The target was a thioredoxin-like fold domain-containing protein.

Target sequence: MKVEIFGSGCPRCKQTEKVMKMAVEELGTNATVEKVTDMMVMMEKGIISTPAVAIDGEIVLSGKIPSLEEAKKLLKNRL

Starting binder sequence: SNPRRARLARILKILIQNMKKDLKEYLKKILAGDPVGVSLEEALKIYEEALKSIKKNEKMYDKMVSD

The two are predicted to dock like this:
Amino acid sequence: MKVEIFGSGCPRCKQTEKVMKMAVEELGTNATVEKVTDMMVMMEKGIISTPAVAIDGEIVLSGKIPSLEEAKKLLKNRL
Amino acid sequence: SNPRRARLARILKILIQNMKKDLKEYLKKILAGDPVGVSLEEALKIYEEALKSIKKNEKMYDKMVSD
């Protein structure tokens, strides 16, 4: 399971990364969390608002910081 | 080629607008004494980096629409 967090120059992106990493740790899953900052990649995927979160290539969240519970739910839906 | 570049330029313009909106809201929180869970020094660094990113993307947009 691959978690990607899209954002560059994004004040809320650091918090989003922190919350997603915490959710992965608490669930004890082998998911990887990666920050993607390449603007061309974001534009090609049609991302118009950051932070955005993708799980296994599917955008599941955009334009907000998830709560820890929301982050866990997003991950559990993919287990 | 031109349709793809026009599409990407529209996406980039929207992304820049949203980045500016988010940064303006973040600055308001810093000035109100709420650096959103980090030190003031860290918050100002985040603000400066976000501003640099916006300027970089504006230059990219200008190139995409000038060609």

Every structure, gain, loss and unchanged result described here was computed rather than measured.

## Mutant 1: N57→Y

N57, on the binder's second helix, lay against target M39. Replacing it with tyrosine was predicted to be beneficial, and the mutant became the baseline. Y57 kept the M39 contact and added a hydrogen bond to target S8, while binder I11 and M60 picked up target G46 and M39, respectively. The ring probably filled the space beside the methionine better than a small amide could.

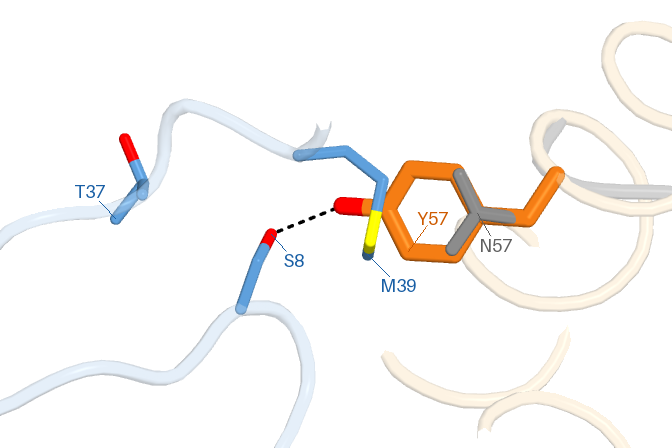
N57→Y with target S8, T37 and M39, showing the old side chain in gray, the new one in orange and target residues in blue. Only one of the repeated predictions is pictured each time, with dashes for its possible hydrogen bonds; the discussion ignores those that don't recur across predictions.

## Mutant 2: K63→R

Binder K63, further along helix 2, had no lasting contact with the target. Arginine here was predicted to be neutral, and the baseline stood. R63 did not engage the target either, so the substitution seemed merely to trade one positive side chain for another outside the interface.

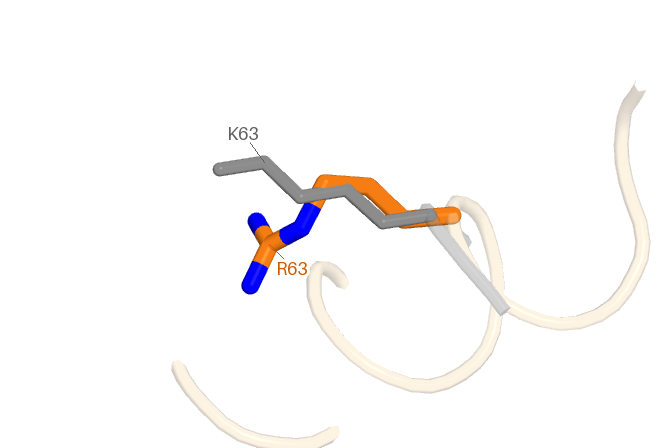
K63→R, with no target residue near enough to be drawn.

## Mutant 3: K55→R, M60→F, M64→F and D67→N

Of these four binder residues, only M60 had a steady partner, target M39. K55 and M64 also lay on helix 2, and D67 in the terminal loop. The mutant was expected to be a stronger binder, and all four substitutions were carried forward.

F60 spanned target M39, M40 and M43, and F64 reached M43, while R55 and N67 stayed unengaged. Binder S53 gained a hydrogen bond to the backbone of target S8, and binder K56 met M39. Binder I11 lost M43, L12 lost M39 and Y57 lost its bond to S8. Aromatic rings pack well against methionine, making the phenylalanines plausible contributors, but none of the four was tested alone.

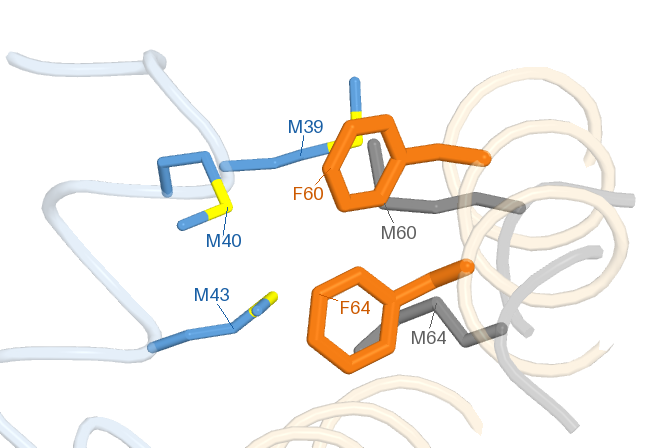
M60→F and M64→F with target M39, M40 and M43.

## Mutant 4: Y57→F

Binder Y57 still rested on target M39, now without its hydrogen bond. Removing the hydroxyl was predicted to be beneficial, so F57 entered the baseline. Its ring contacted target S8, M39 and M42. Binder S53 formed a further hydrogen bond to S8, and binder L8 lost target E44. In this background, shedding an unpartnered polar group may have let the ring settle more closely.

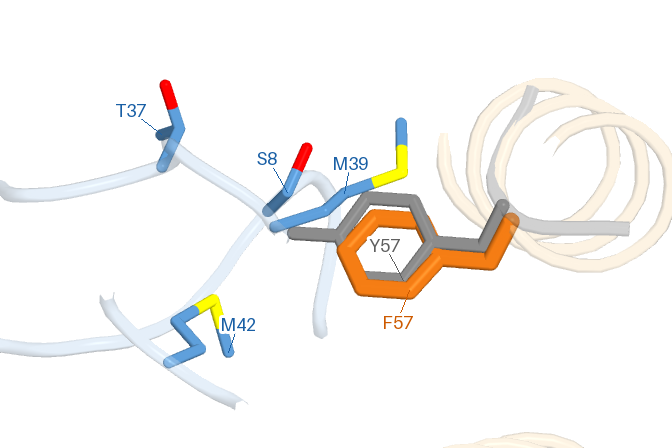
Y57→F with target S8, T37, M39 and M42.

## Mutant 5: K56→S

K56, on binder helix 2, only grazed target M39. With serine in its place, predicted binding was about the same, and the baseline was retained. S56 grazed M39 too, suggesting that the long lysine chain had added little. The salt bridge between binder E42 and target K14 disappeared at no evident cost.

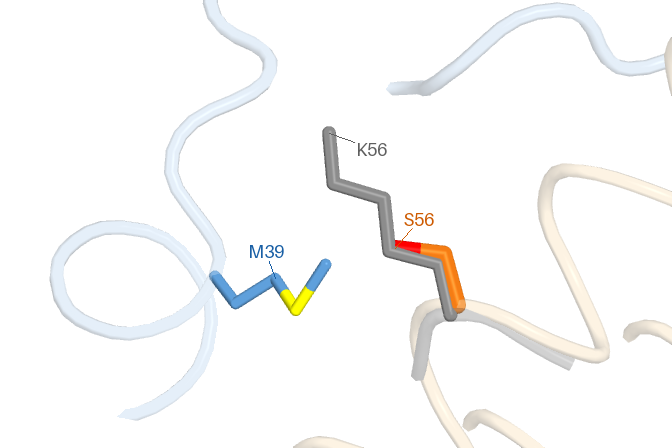
K56→S with target M39.

## Mutant 6: A50→G

Binder A50, on helix 2, lightly touched G9 and P11 in a target loop. The glycine mutant was expected to be a weaker binder and was set aside. G50 had no steady contact. Binder E42 also lost its salt bridge to target K14, S53 a hydrogen bond to target S8, and F60 its contact with target M40. Losing the methyl group may have loosened both the helix and its fit against the loop.

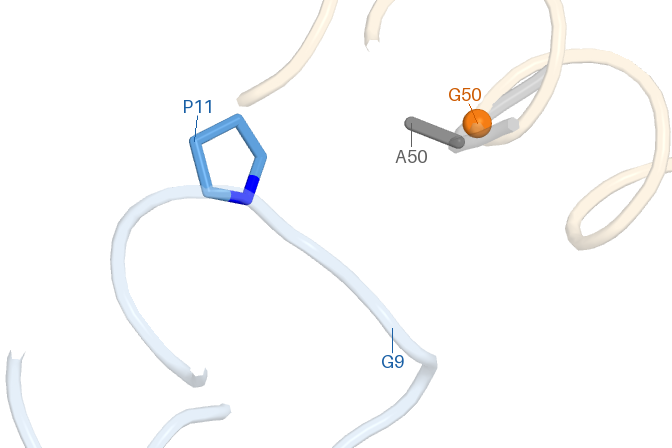
A50→G with target G9 and P11.

## Mutant 7: D22→L

D22, on the binder's first helix, formed a salt bridge with target R12. Leucine was predicted to be strongly deleterious and was not kept. The mutant could not be placed reliably on the target, so its contacts were unknown. Leucine cannot pair with arginine's charge, and the loss of that pairing was the likely cause.

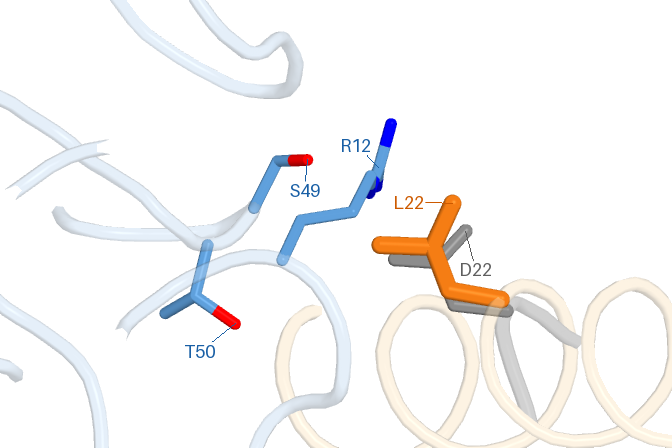
D22→L, overlaid on the baseline's pose, with target R12, S49 and T50.

## Mutant 8: I11→L, S53→A, K56→F and F60→V

On helix 1, binder I11 sat against target G46. On helix 2, S53 hydrogen-bonded to target S8, K56 brushed target M39, and F60 covered target M39, M40 and M43. The combination was expected to be a much weaker binder, leaving the baseline in place.

No dependable model of the complex emerged. Alanine lacks serine's hydroxyl and valine has far less reach than phenylalanine. Either could have mattered, but the effects of the four substitutions could not be separated.

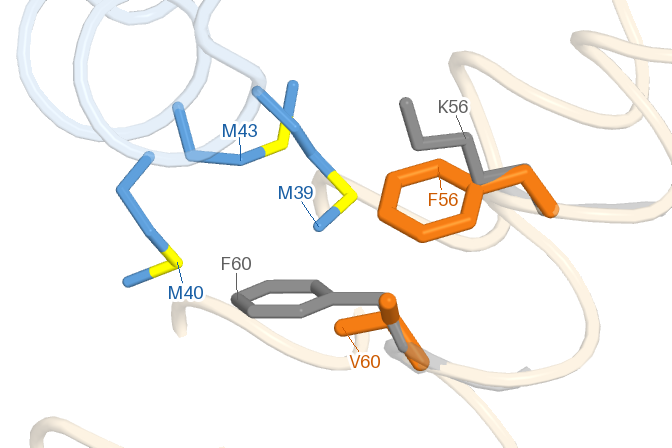
F60→V and K56→F with target M39, M40 and M43.

## Mutant 9: E49→K

Binder E49, on helix 2, made only glancing contact with target G9. Reversing its charge was predicted to be neutral, and the baseline kept glutamate. K49 touched G9 just as lightly, and the bridge from binder E42 to target K14 was again absent. Charge probably mattered little at a position with no charged partner on the target.

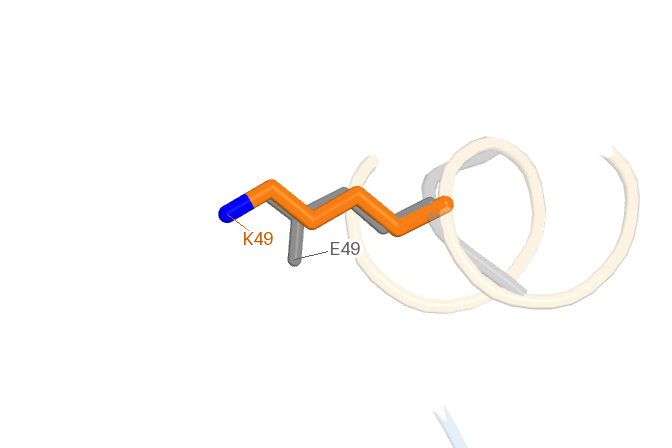
E49→K, with no target residue close enough to show.

## Mutant 10: I14→Y

I14, on binder helix 1, leaned on I48 in a target loop. The prediction for tyrosine was deleterious, so the substitution was dropped. Y14 still contacted I48, while binder I11 gained target M43 and binder L15 lost target S49. The bulky ring may have shifted the helix against the loop, though the contacts gave no clear explanation.

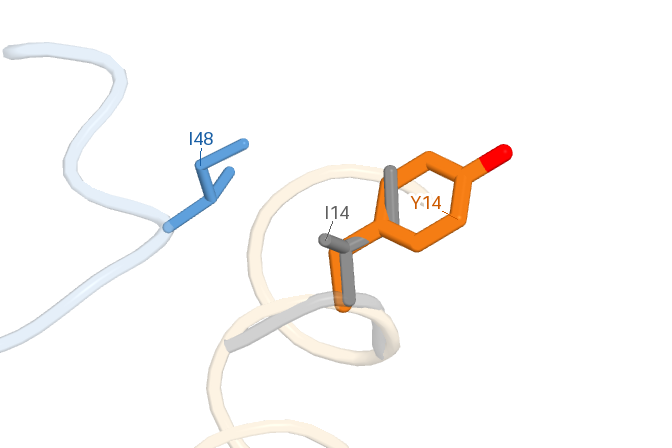
I14→Y with target I48.

## Mutant 11: M19→T

Binder M19, on helix 1, just reached target S8 and T50. A much weaker binder was expected with threonine, and methionine stayed. T19 kept only a faint contact with T50, binder F57 lost target S8, and binder E42 lost target K14. These changes hardly accounted for so large an effect. A short, β-branched residue may have left a gap or destabilized the helix.

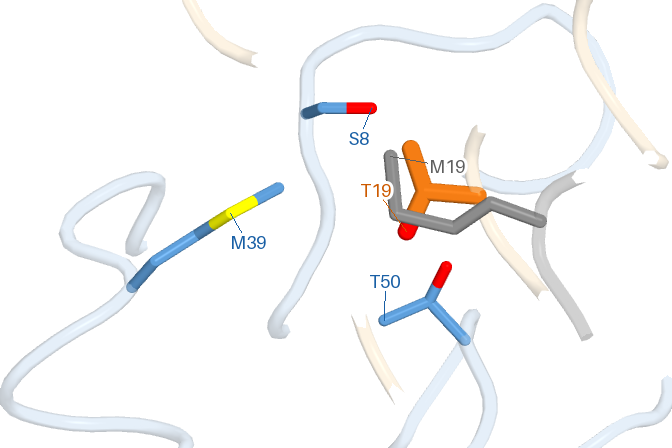
M19→T with target S8, M39 and T50.

## Mutant 12: L15→Q

L15, on binder helix 1, nestled against target I48 and S49. Glutamine was predicted to be highly deleterious and was not carried forward. Q15 retained only I48, although binder L8 regained target E44 and binder N18 added a hydrogen bond to S49. Those gains presumably could not offset placing a polar amide in a largely hydrophobic site.

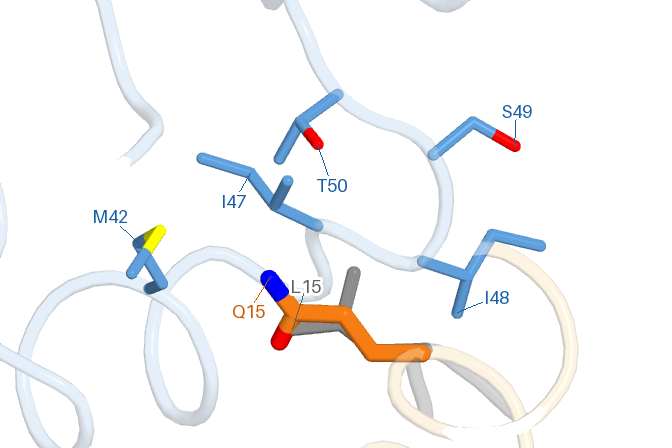
L15→Q with target M42, I47, I48, S49 and T50.

## Mutant 13: L12→Y, M19→L, E49→N and F64→M

Binder L12 and F64 met target M43 from helices 1 and 2, respectively. Binder M19 skimmed target S8 and T50, and binder E49 skimmed target G9. Together, the substitutions were predicted to be severely deleterious, and none was kept.

The binder's placement became too uncertain to assign contacts. Tyrosine might have crowded the target's methionines, or the replacements for M19 and F64 might have fitted poorly. No single substitution could be blamed.

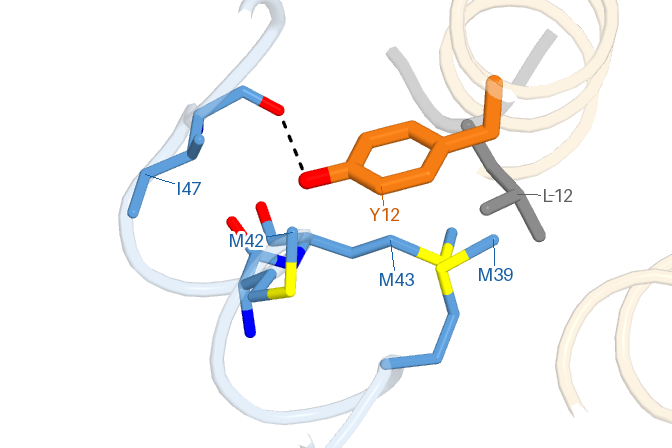
L12→Y with target M39, M42, M43 and I47.

## Mutant 14: L15→S

Serine replaced binder L15, which contacted target I48 and S49. This mutant was expected to be a far weaker binder, and the baseline did not change. It yielded no trustworthy bound arrangement. Taken with the glutamine result, this suggested that the site needed a sizeable nonpolar side chain, which neither polar residue supplied.

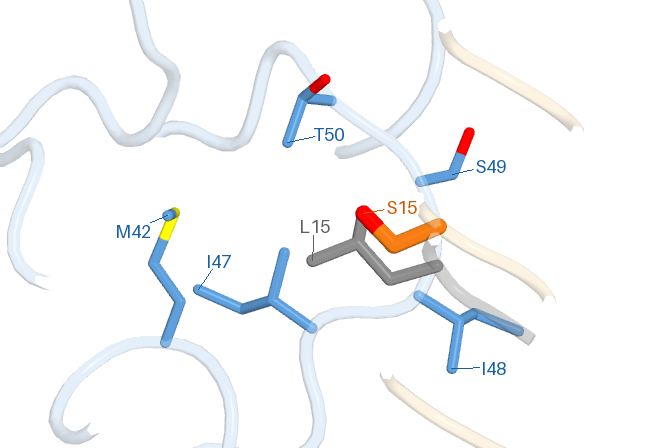
L15→S with target M42, I47, I48, S49 and T50.

## Mutant 15: L12→G

Binder L12 rested on target M43 from helix 1. Removing its side chain was predicted to be strongly beneficial, and the glycine mutant became the baseline.

G12 only brushed target M39 and M43, but its neighbors gained contacts: binder L8 with target E44, I11 with target M43, and L15 with target M42. Binder L15 gave up S49, and binder F60 gave up M43. Leucine may have acted as a wedge, holding helix 1 off the target's helix, and a closer fit apparently outweighed glycine's usual cost to helix stability.

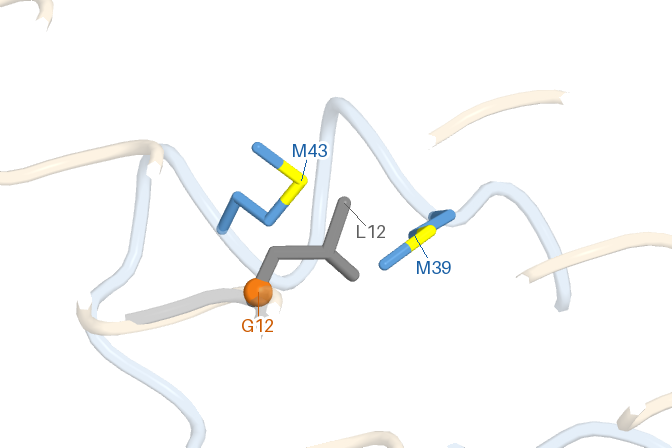
L12→G with target M39 and M43.

## Mutant 16: F57→Y

Binder F57 lay against target S8, M39 and M42. Restoring the hydroxyl was predicted to be neutral, so phenylalanine remained. Y57 kept M39 and M42 but exchanged the S8 contact for a hydrogen bond to the backbone of target T37. Binder E42 lost its bridge to target K14. Unlike in the comparison for mutant 4, the hydroxyl had a partner, which may explain why tyrosine now matched phenylalanine.

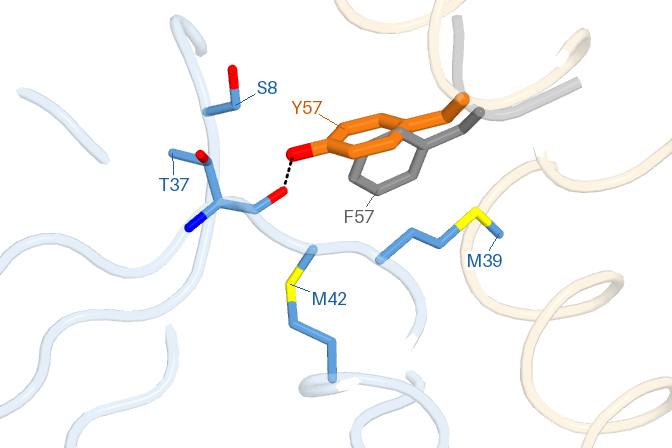
F57→Y with target S8, T37, M39 and M42.

## Mutant 17: I14→T

Binder I14, in contact with target I48, was changed to threonine. Binding was expected to be about as strong as before, and the substitution was not adopted. T14 held on to I48, while the salt bridge from binder E42 to target K14 lapsed. Considering the earlier tyrosine mutant, a compact, β-branched shape seemed to matter more here than strict hydrophobicity.

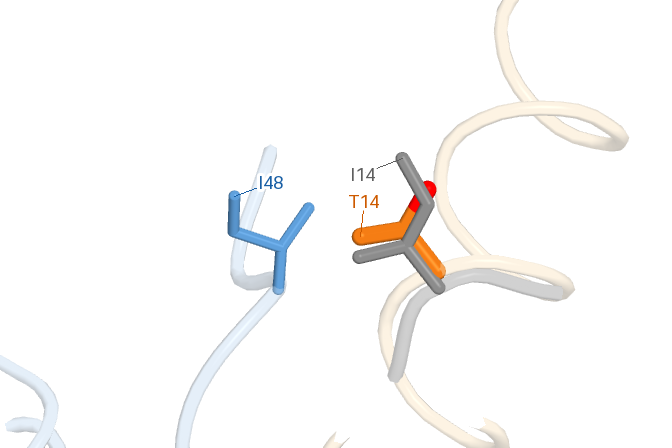
I14→T with target I48.

## The best design and what the target favored

Mutant 15 was the best design overall and was expected to be a much stronger binder than the starting sequence. It carried L12→G, K55→R, N57→F, M60→F, M64→F and D67→N, and its interface was modelled with confidence.

Final binder sequence: SNPRRARLARIGKILIQNMKKDLKEYLKKILAGDPVGVSLEEALKIYEEALKSIRKFEKFYDKFVSN

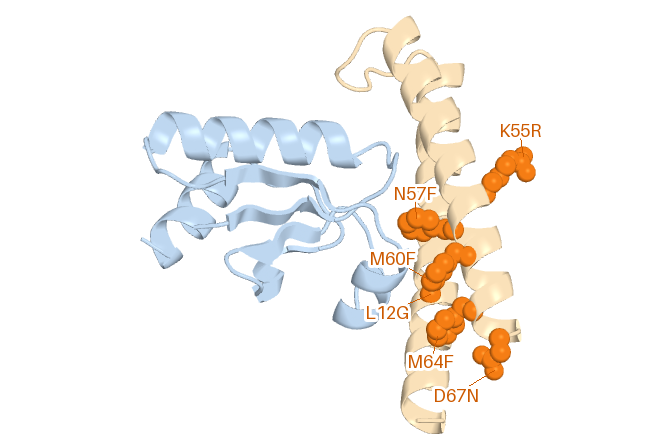
The final complex, with the target in pale blue, the binder in pale orange and side chains that differ from the start as orange spheres.

The predictions favored covering target M39, M40, M42 and M43 with nonpolar side chains. On binder helix 2, that meant an aromatic ring at 57, supported by F60 and F64, whose individual contributions were never isolated. On helix 1, they favored leucine at 15 against target M42 and I48, a compact residue at 14, methionine over threonine at 19, and glycine over leucine at 12, with binder L8 and I11 covering target M43.

Around this patch, the predictions favored keeping acidic binder D22 opposite target R12, and alanine at binder position 50, whose backbone hydrogen-bonded to that of target G9. Binder S53, N18 and R4 made polar links to target S8, the I48 backbone and E44, respectively, and binder Y26 and I46 lay against target P11, though none of these was varied alone. The bridge from binder E42 to target K14 appeared dispensable, and binder positions 49, 56 and 63 tolerated the single substitutions tried. The predictions argued against polar residues at 15, a bulky ring at 14, a hydrophobic replacement at 22 and glycine at 50.